The target is a bacterial JAB domain-containing protein.

Target sequence: MIPDDILRHIAGHARSTYPAECCGLLLADASGALRFEPIANVAGTPQGAATSARTQRDGYVMDPKALLATLDATERAGGRLWGIVHSHPDVGAYFSSEDRNMALGGGREPLWPGVRYLVVSVRSGQVDGARLYTWEPARRDFQEEEVPLITSFS

Starting minibinder: MKFFIYQIIDLVYKERDGKEERALKFIFYDEDGNTEEVYVFVSDDVIEWRDKDGNLLYRYEEN

Predicted complex (target, then binder):
């Protein structure tokens, strides 16, 4: 379960990045405690130029400098990558065929089987929903779970 | 023209010019659905994107 303060941070990042796709990492420390690290989407920029006929509105490329530094520092501290976050501007939070292909790398099992994918929908600058995708090896499929991004109290 | 959607696979050791270095391993898809393994090397103010055979695909330098 992702803590509410982290979900609020993710929702804020997704809103502030709209109409571009946001991206970022969910990282577990050695104790299993989660944190969210927002990563710049460099699709369509010189930093991401080898990767993209796409714009930030229809894809993402995580800034390689920040990505490498974050993953390396996490590993050195005994933590691990728990999940990858990205947003879908003006469409639903469903795992697209392209998202699925990325996770599987053209194979029958995820390239990174322990990593989860959180997809956040942002419509007209507001978060519309989120879904968490976790690989279930016994079923050879992703389990989909709807995730509330903001816990309200009354 | 190529259309790429990338996914990190791992932080790996990959040979560049006879030396093993830490690199990001990505899987990219082109417009025909073919995949490419792409390795990204980051040093001080240089980012290099290389294919699996070590050929330079793109080099970005900060001023």
């Amino acid at each position: 379960m992702i803590p509410d303060d982290i979900l609020r941070h993710i929702a804020g990042h997704a809103r502030s990045t709209y109409p571009a796709e946001c991206c970022g990492l969910l990282l577990a420390d050695a104790s299993g405690a989660l944190r969210f690290e927002p990563i710049a989407n460099v699709a369509g920029t010189p930093q991401g130029a080898a990767t993209s006929a796409r714009t930030q509105r229809d894809g993402y490329v995580m800034d390689p400098k920040a990505l490498l530094a974050t993953l390396d520092a996490t590993e050195r501290a005994g933590g691990r990558l728990w999940g990858i976050v990205h947003s879908h501007p003006d469409v639903g939070a469903y795992f697209s065929s392209e998202d699925r292909n990325m996770a599987l790398g053209g194979g029958r099992e995820p390239l990174w089987p322990g990593v989860r994918y959180l997809v956040v929908s942002v419509r007209s600058g507001q978060v519309d929903g989120a879904r968490l995708y976790t690989w279930e090896p016994a079923r050879r499929d992703f389990q989909e779970e709807e995730v509330p991004l903001i816990t309200s109290f009354s | 023209m190529k259309f790429f959607i990338y996914q990190i696979i791992d932080l790996v050791y990959k040979e560049r010019d006879g030396k093993e270095e830490r690199a990001l391993k990505f899987i990219f898809y082109d417009e025909d659905g073919n995949t490419e393994e792409v390795y990204v090397f980051v040093s001080d103010d240089v980012i290099e994107w290389r294919d699996k055979d070590g050929n330079l695909l793109y080099r970005y330098e900060e001023n």

All structures and binding changes here are computed predictions, not measurements.

## Candidate 1: F28->M

Binder F28, on strand 2, rests against target T51. Comparing F28->M with the starting design, predicted binding favors the variant, which becomes the working design. The methionine finds no steady partner, and binder W49 trades target A50 for side-chain contact with Q47 and A49. These contacts don't explain the gain.

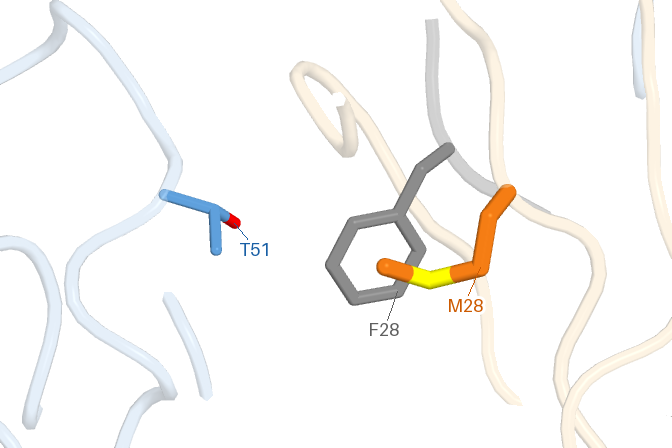
F28->M beside target T51, with the old side chain gray, the new one orange and target residues blue. In every panel, a dashed line is a polar contact in that particular model; some don't hold up in repeat predictions, and the text doesn't count them.

## Candidate 2: I5->W + Y6->E + Y29->K

On strand 1, binder I5 touches target M102 and binder Y6 touches target V61. Y29, on strand 2, hydrogen-bonds to the target backbone at N101 and G105. With these mutations the modelled complex strengthens, and all three are kept. The tryptophan covers target E98 and M102, the glutamate hydrogen-bonds to T51, and the lysine only grazes N101. Binder F3 also gains a backbone hydrogen bond with target S52. Better anchoring of strand 1 may be responsible, though no single mutation can take the credit.

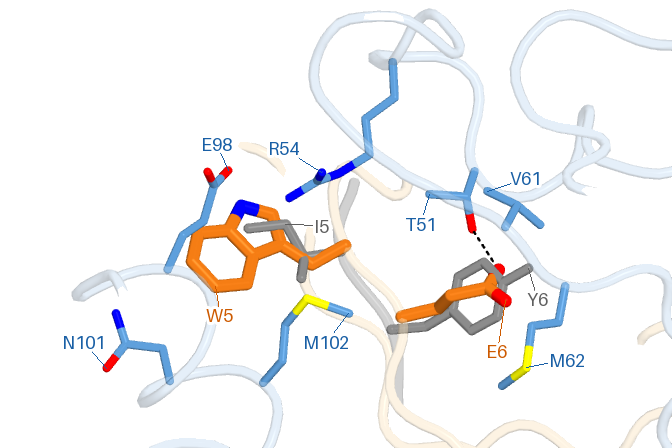
Y6->E and I5->W among target T51, V61, E98 and M102.

## Candidate 3: E6->K + K29->R + D44->E

Binder E6 bonds to target T51, K29 grazes target N101, and loop residue D44 bonds through its backbone to target K65. Versus the working design, this candidate is predicted to bind far worse and is dropped. Positions 29 and 44 keep their contacts, but the new lysine leaves target T51 for the G48 backbone and V61. Binder F3 also loses its bond to target S52. Position 6 is the likeliest culprit.

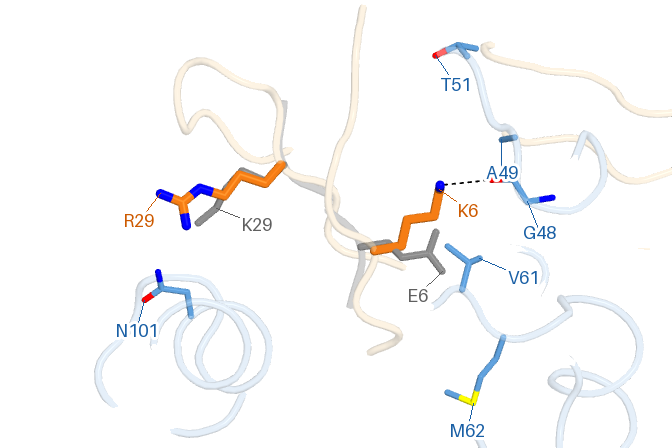
E6->K and K29->R with target G48, T51, V61 and N101.

## Candidate 4: V42->L

Binder V42, on strand 3, sits against P64, K65 and L68 of a target helix. Between V42->L and the working design, the predicted advantage stays with the working design. Leucine reaches the same residues, but binder D44 loses its backbone bond to target K65. The extra bulk probably nudges the neighboring loop away.

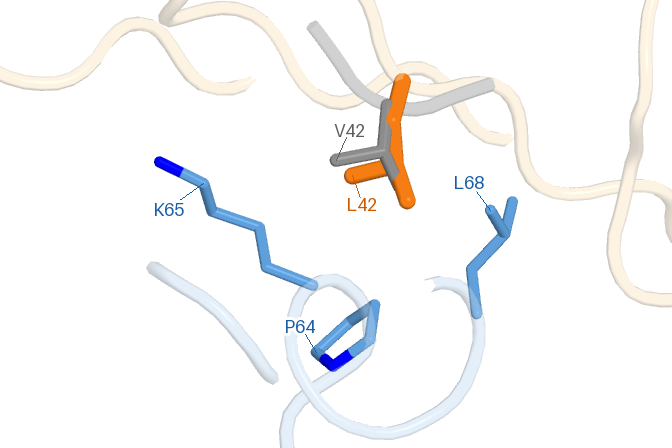
V42->L against target P64, K65 and L68.

## Candidate 5: L24->F + T35->S + S43->T

Binder L24, on strand 2, nestles among target P64, L67 and L68. On strand 3, T35 and S43 just brush target G105 and K65, respectively. Owing to these mutations, the computed complex weakens greatly. There is no reliable pose to inspect, but a plausible guess is that the rigid phenyl ring cannot fit where leucine did.

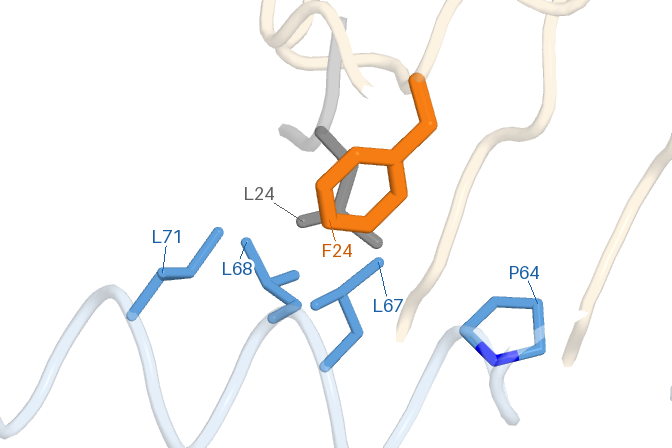
L24->F with target P64, L67, L68 and L71.

## Candidate 6: I8->E

Binder I8, on strand 1, lies against target L67 and W112. Relative to the working design, I8->E is expected to bind much worse. The glutamate contacts target L111 and W112 and bonds to the W112 backbone, but gives up L67. That hydrogen bond probably cannot repay the cost of stripping water from a charge in such a greasy spot.

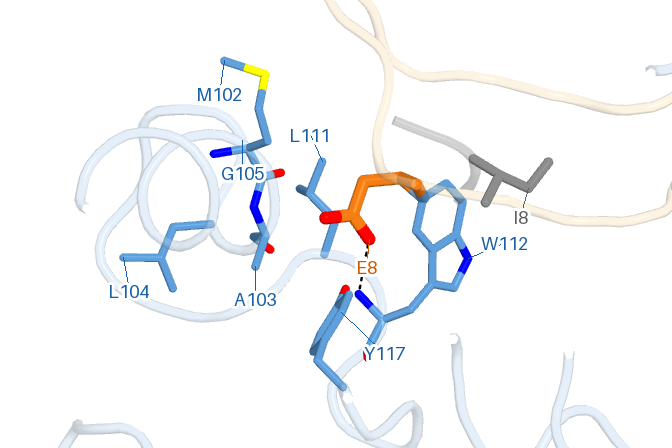
I8->E near target L111, W112 and Y117.

## Candidate 7: R22->E

Binder R22, on strand 2, forms salt bridges with target D72 and E75. Set against R22->E, the working design has a large advantage in predicted binding. The glutamate touches target L68, but the bridges are gone and its charge sits close to D72. Attraction has apparently become repulsion along this acidic stretch of helix.

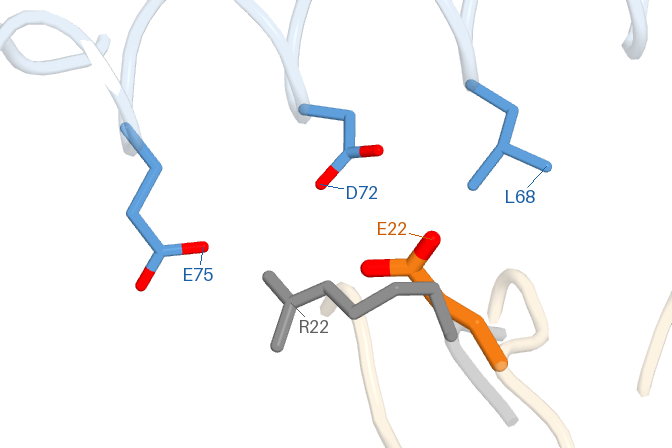
R22->E facing target L68, D72 and E75.

## Candidate 8: I8->L + I27->L + V40->T

Binder I8 contacts target L67 and W112, I27 on strand 2 meets target L111, and V40 on strand 3 skims target P64 and L68. Together the mutations strengthen the modelled complex, and this becomes the working design. Positions 8 and 40 keep their partners, while binder L27 adds target M102 and G105, and binder Q7 picks up target A103. Leucine branches farther from the backbone than isoleucine and may fill this surface better, although the three effects aren't separated.

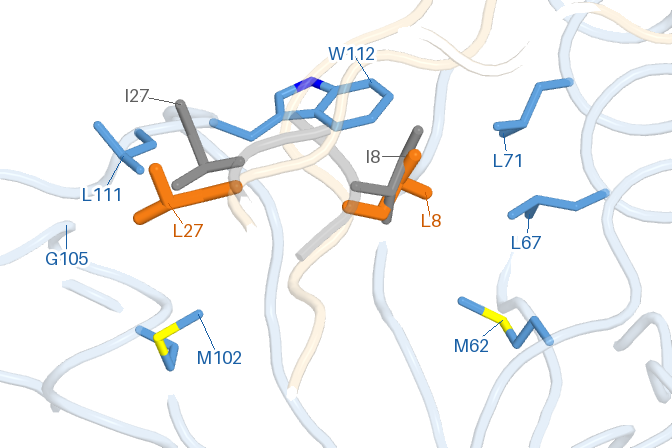
I8->L and I27->L among target L67, M102, G105, L111 and W112.

## Candidate 9: F4->R + M28->E + Y58->F

Binder F4, on strand 1, touches target A53 and bonds through its backbone to R54. Binder M28 now rests on target A50, and Y58, on strand 5, grazes target A49 and A50. The candidate is predicted to bind worse than the working design. The arginine keeps the backbone bond and the new phenylalanine meets target A49, but the packing of positions 4 and 28 is lost, as are binder F3's backbone bonds. Those losses seem to outweigh a new salt bridge from binder E6 to target R54.

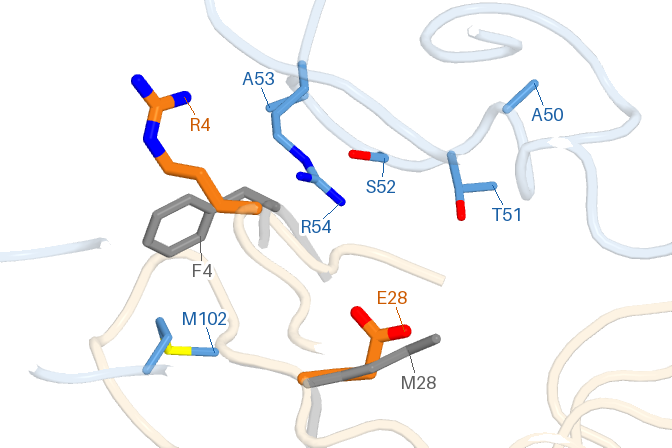
F4->R and M28->E around target A50, A53, R54 and M102.

## Candidate 10: W5->I + Q7->M + D10->L

Along strand 1, binder W5 spans target R54, E98, D99 and M102, Q7 meets target M102 and A103, and D10 brushes target W112. In predicted binding, the working design comes out far ahead. The methionine keeps glutamine's partners and the leucine settles on target W112, but the isoleucine moves to T51 and V61. Binder F3, F4 and E6 all lose hydrogen bonds, suggesting that the broad indole helps hold this end in place.

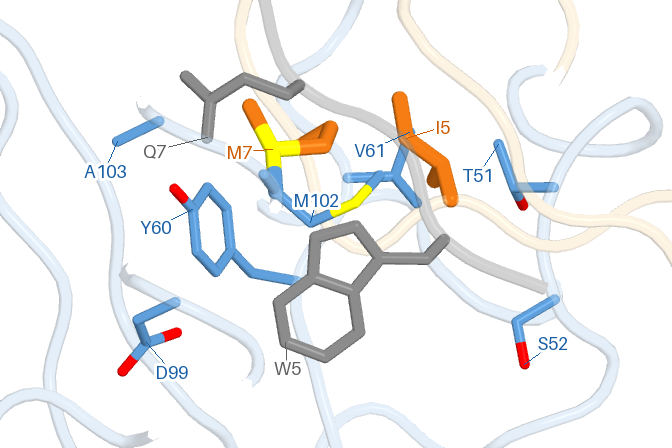
W5->I and Q7->M with target T51, V61, M102 and A103.

## Candidate 11: K2->Q

Binder K2, in the N-terminal loop, makes only glancing contact with target A50 and S52. After K2->Q the computed complex is about as strong as before, so lysine stays. The glutamine bonds to the target A49 backbone and leans on S52. At this probably exposed edge, a new hydrogen bond may merely replace one with water.

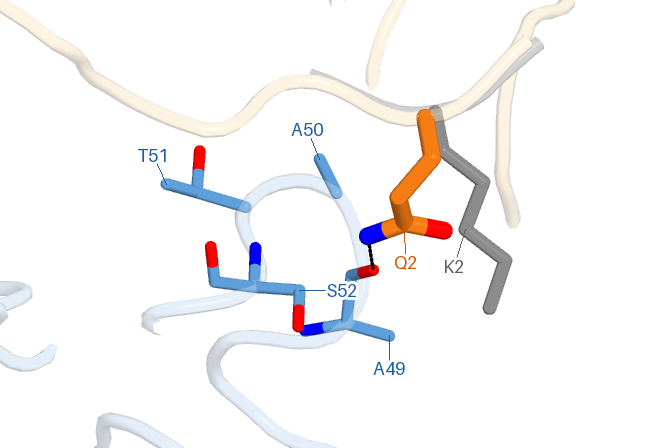
K2->Q beside target A49, A50 and S52.

## Candidate 12: E6->Y

Binder E6 hydrogen-bonds to target T51 and touches V61. Versus the working design, restoring the original tyrosine is predicted to bind worse. The ring lies against target T51, Y60 and V61, and the residue bonds to the M62 backbone, yet binder F3 and F4 lose their backbone bonds. Tyrosine seems to gain its contacts at the expense of that main-chain pairing.

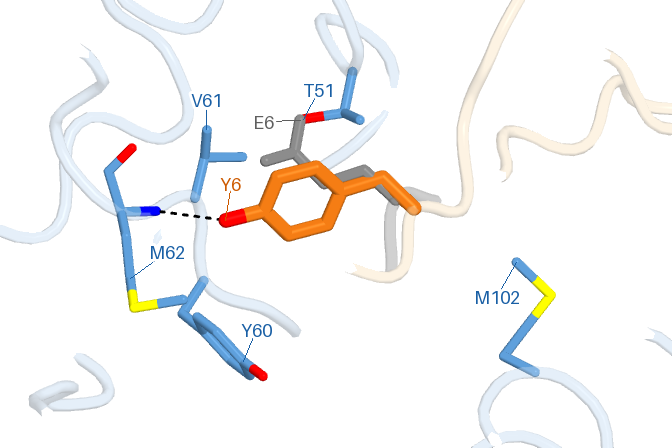
E6->Y among target T51, Y60, V61 and M62.

## Candidate 13: W5->I + L8->I + W49->Y

Binder W5 covers target R54, E98, D99 and M102, L8 touches target L67 and W112, and W49, on strand 4, rests on target Q47 and A50. The predicted advantage goes to the working design by a wide margin. The tyrosine bonds to the target Q47 backbone and touches A49, but position 5 only skims target G48 and A49, and position 8 loses W112. The backbone bonds of binder F3 and F4 also go. Removing W5 is again suspect, though not isolated.

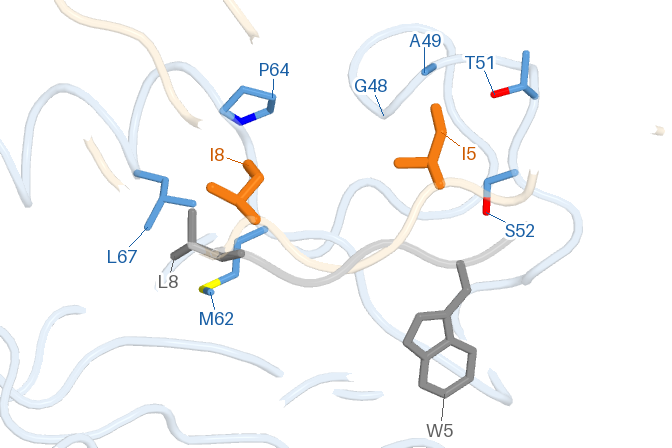
W5->I and L8->I near target G48, A49 and L67, with the old binder laid onto the new pose.

## Candidate 14: K2->E + L8->A + I9->Y

Binder K2 grazes target A50 and S52, L8 spans target L67 and W112, and its strand 1 neighbor I9 touches target L111. These mutations weaken the modelled complex severely. The pose shifts, the glutamate has no lasting partner, and the alanine loses target L67, while the tyrosine stays on L111. Alanine may be too short for this hydrophobic patch, though the other mutations could contribute.

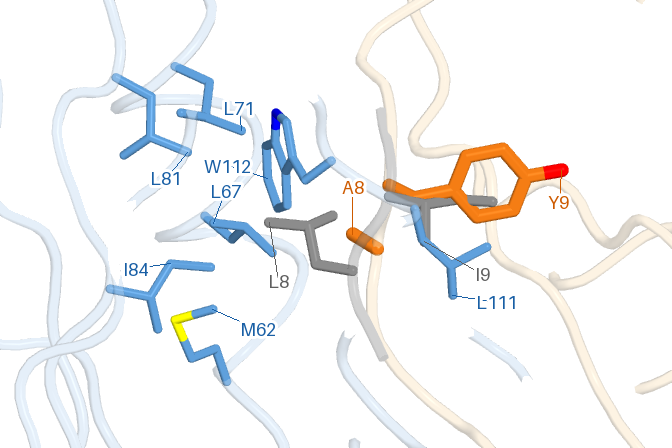
L8->A and I9->Y with target L67, L71, L111 and W112.

## Candidate 15: K2->R + D10->Q + L24->D

Binder K2 lightly touches target A50 and S52, and D10 brushes target W112, whereas L24 is seated on target P64, L67 and L68. The candidate is expected to bind far worse than the working design, and no dependable pose emerges. A charge against that nonpolar helix face is the likely cause. Both candidates that replace L24 lose a defined pose, though each carries other mutations.

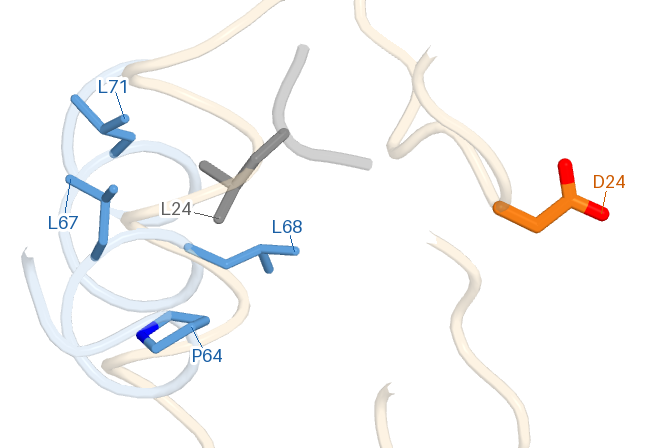
L24->D by target P64, L67 and L68, with the variant laid onto the earlier design's pose.

## Candidate 16: D44->Q

Binder D44 hydrogen-bonds to target K65 from its loop. D44->Q against the working design is a predicted tie, and aspartate stays. The bond comes from the binder backbone and survives with glutamine, as it did with glutamate, so the side chain probably matters little.

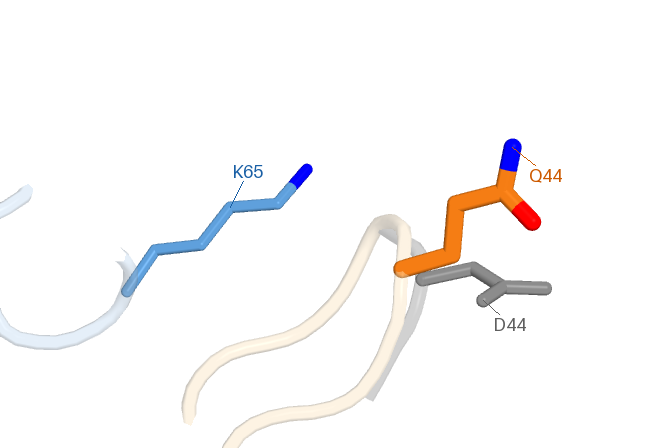
D44->Q next to target K65.

## Candidate 17: E6->D + D10->F + A23->L

Binder E6 engages target T51 and V61, D10 brushes target W112, and A23, on strand 2, skims target L68. With these mutations the computed complex becomes much weaker. The phenylalanine finds target L111 and the leucine remains peripheral, but the aspartate loses T51 and only grazes M102. Binder F3 and F4 lose their backbone bonds, and binder R22 comes near the like-charged target R76. Aspartate may simply lack glutamate's reach.

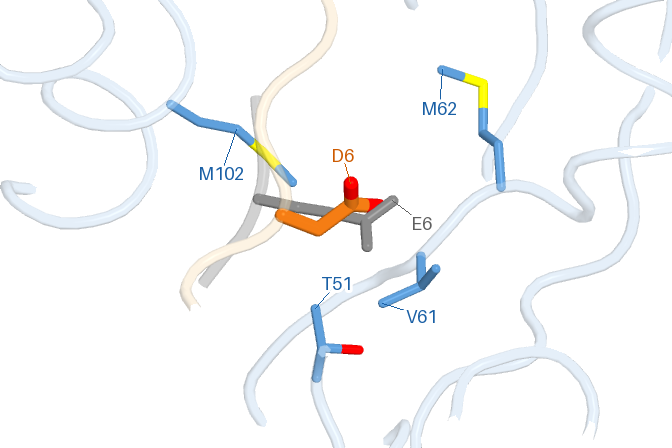
E6->D with target T51, V61 and M102.

## Candidate 18: I9->Y

Binder I9 rests on target L111. Compared with the working design, I9->Y alone is predicted to bind worse. Tyrosine keeps the same partner and no other contact changes, so the contacts leave the loss unexplained.

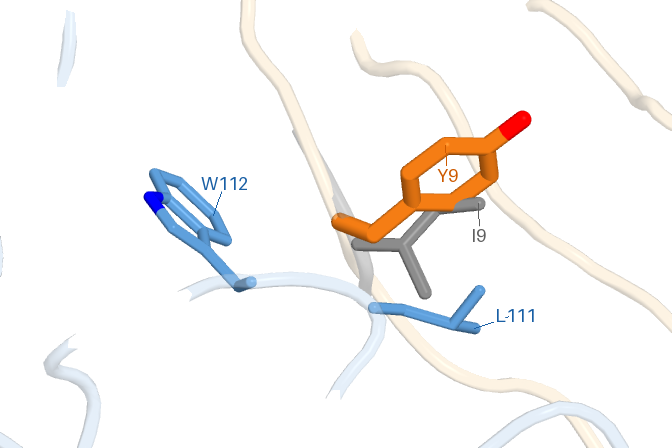
I9->Y beside target L111 and W112.

## Candidate 19: D10->E + T40->I + Y60->L

Binder D10 grazes target W112, T40 skims target P64 and L68, and Y60, on strand 5, lies on target P46 and Q47. Predicted binding favors the working design over this candidate. All three positions keep their partners, and binder E62 gains a salt bridge to target K65. However, binder F4 loses its bond to target R54, L27 its contact with target M102, and K29 its salt bridge to target E98. These distant losses may account for the decline.

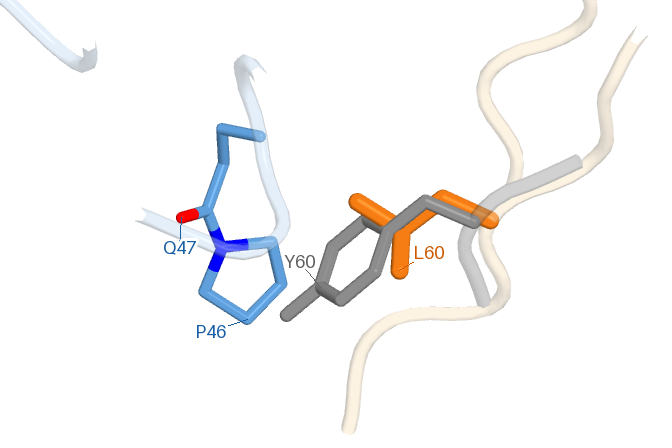
Y60->L against target P46 and Q47.

## What this target wants

The best design is candidate 8, carrying I5->W + Y6->E + I8->L + I27->L + F28->M + Y29->K + V40->T. It is predicted to bind far better than the start, and its interface is modelled with confidence.

Final sequence: MKFFWEQLIDLVYKERDGKEERALKFLMKDEDGNTEEVYTFVSDDVIEWRDKDGNLLYRYEEN

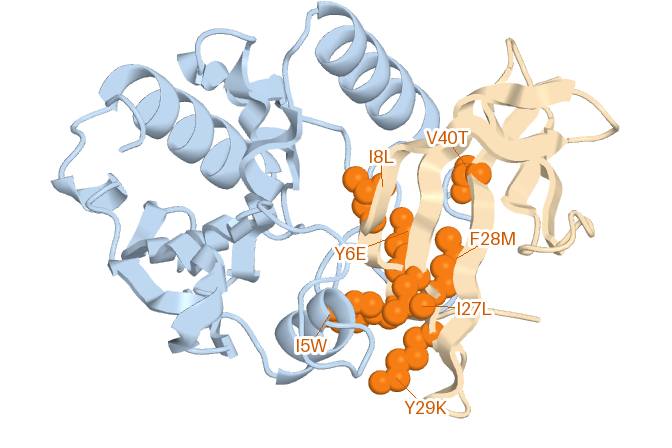
The final complex, with the target pale blue, the binder pale orange and side chains that differ from the start as orange spheres.

The predictions favor medium-sized aliphatic side chains at the center of the interface. Binder L24 and V42 cover the target helix around P64 and L68, L8 spans target L67 and W112, and I9 and L27 meet target L111. Beside them, binder position 22 is best left as arginine, facing target D72 and E75.

Near the binder's N-terminus, they favor a broad tryptophan at 5 and a glutamate at 6 that reaches target T51. These accompany backbone bonds from binder F3 and F4 to target A50, S52 and R54, which many candidates with weaker predicted binding disrupt. Binder positions 2 and 44 tolerate glutamine.

The predictions argue against negative charge at binder positions 8 and 22, tyrosine at 6 or 9, and extra bulk at 42. With less certainty, because the mutations came in groups, they also disfavor shrinking positions 5, 6 or 8, a lysine at 6, and an aromatic or acidic residue at 24.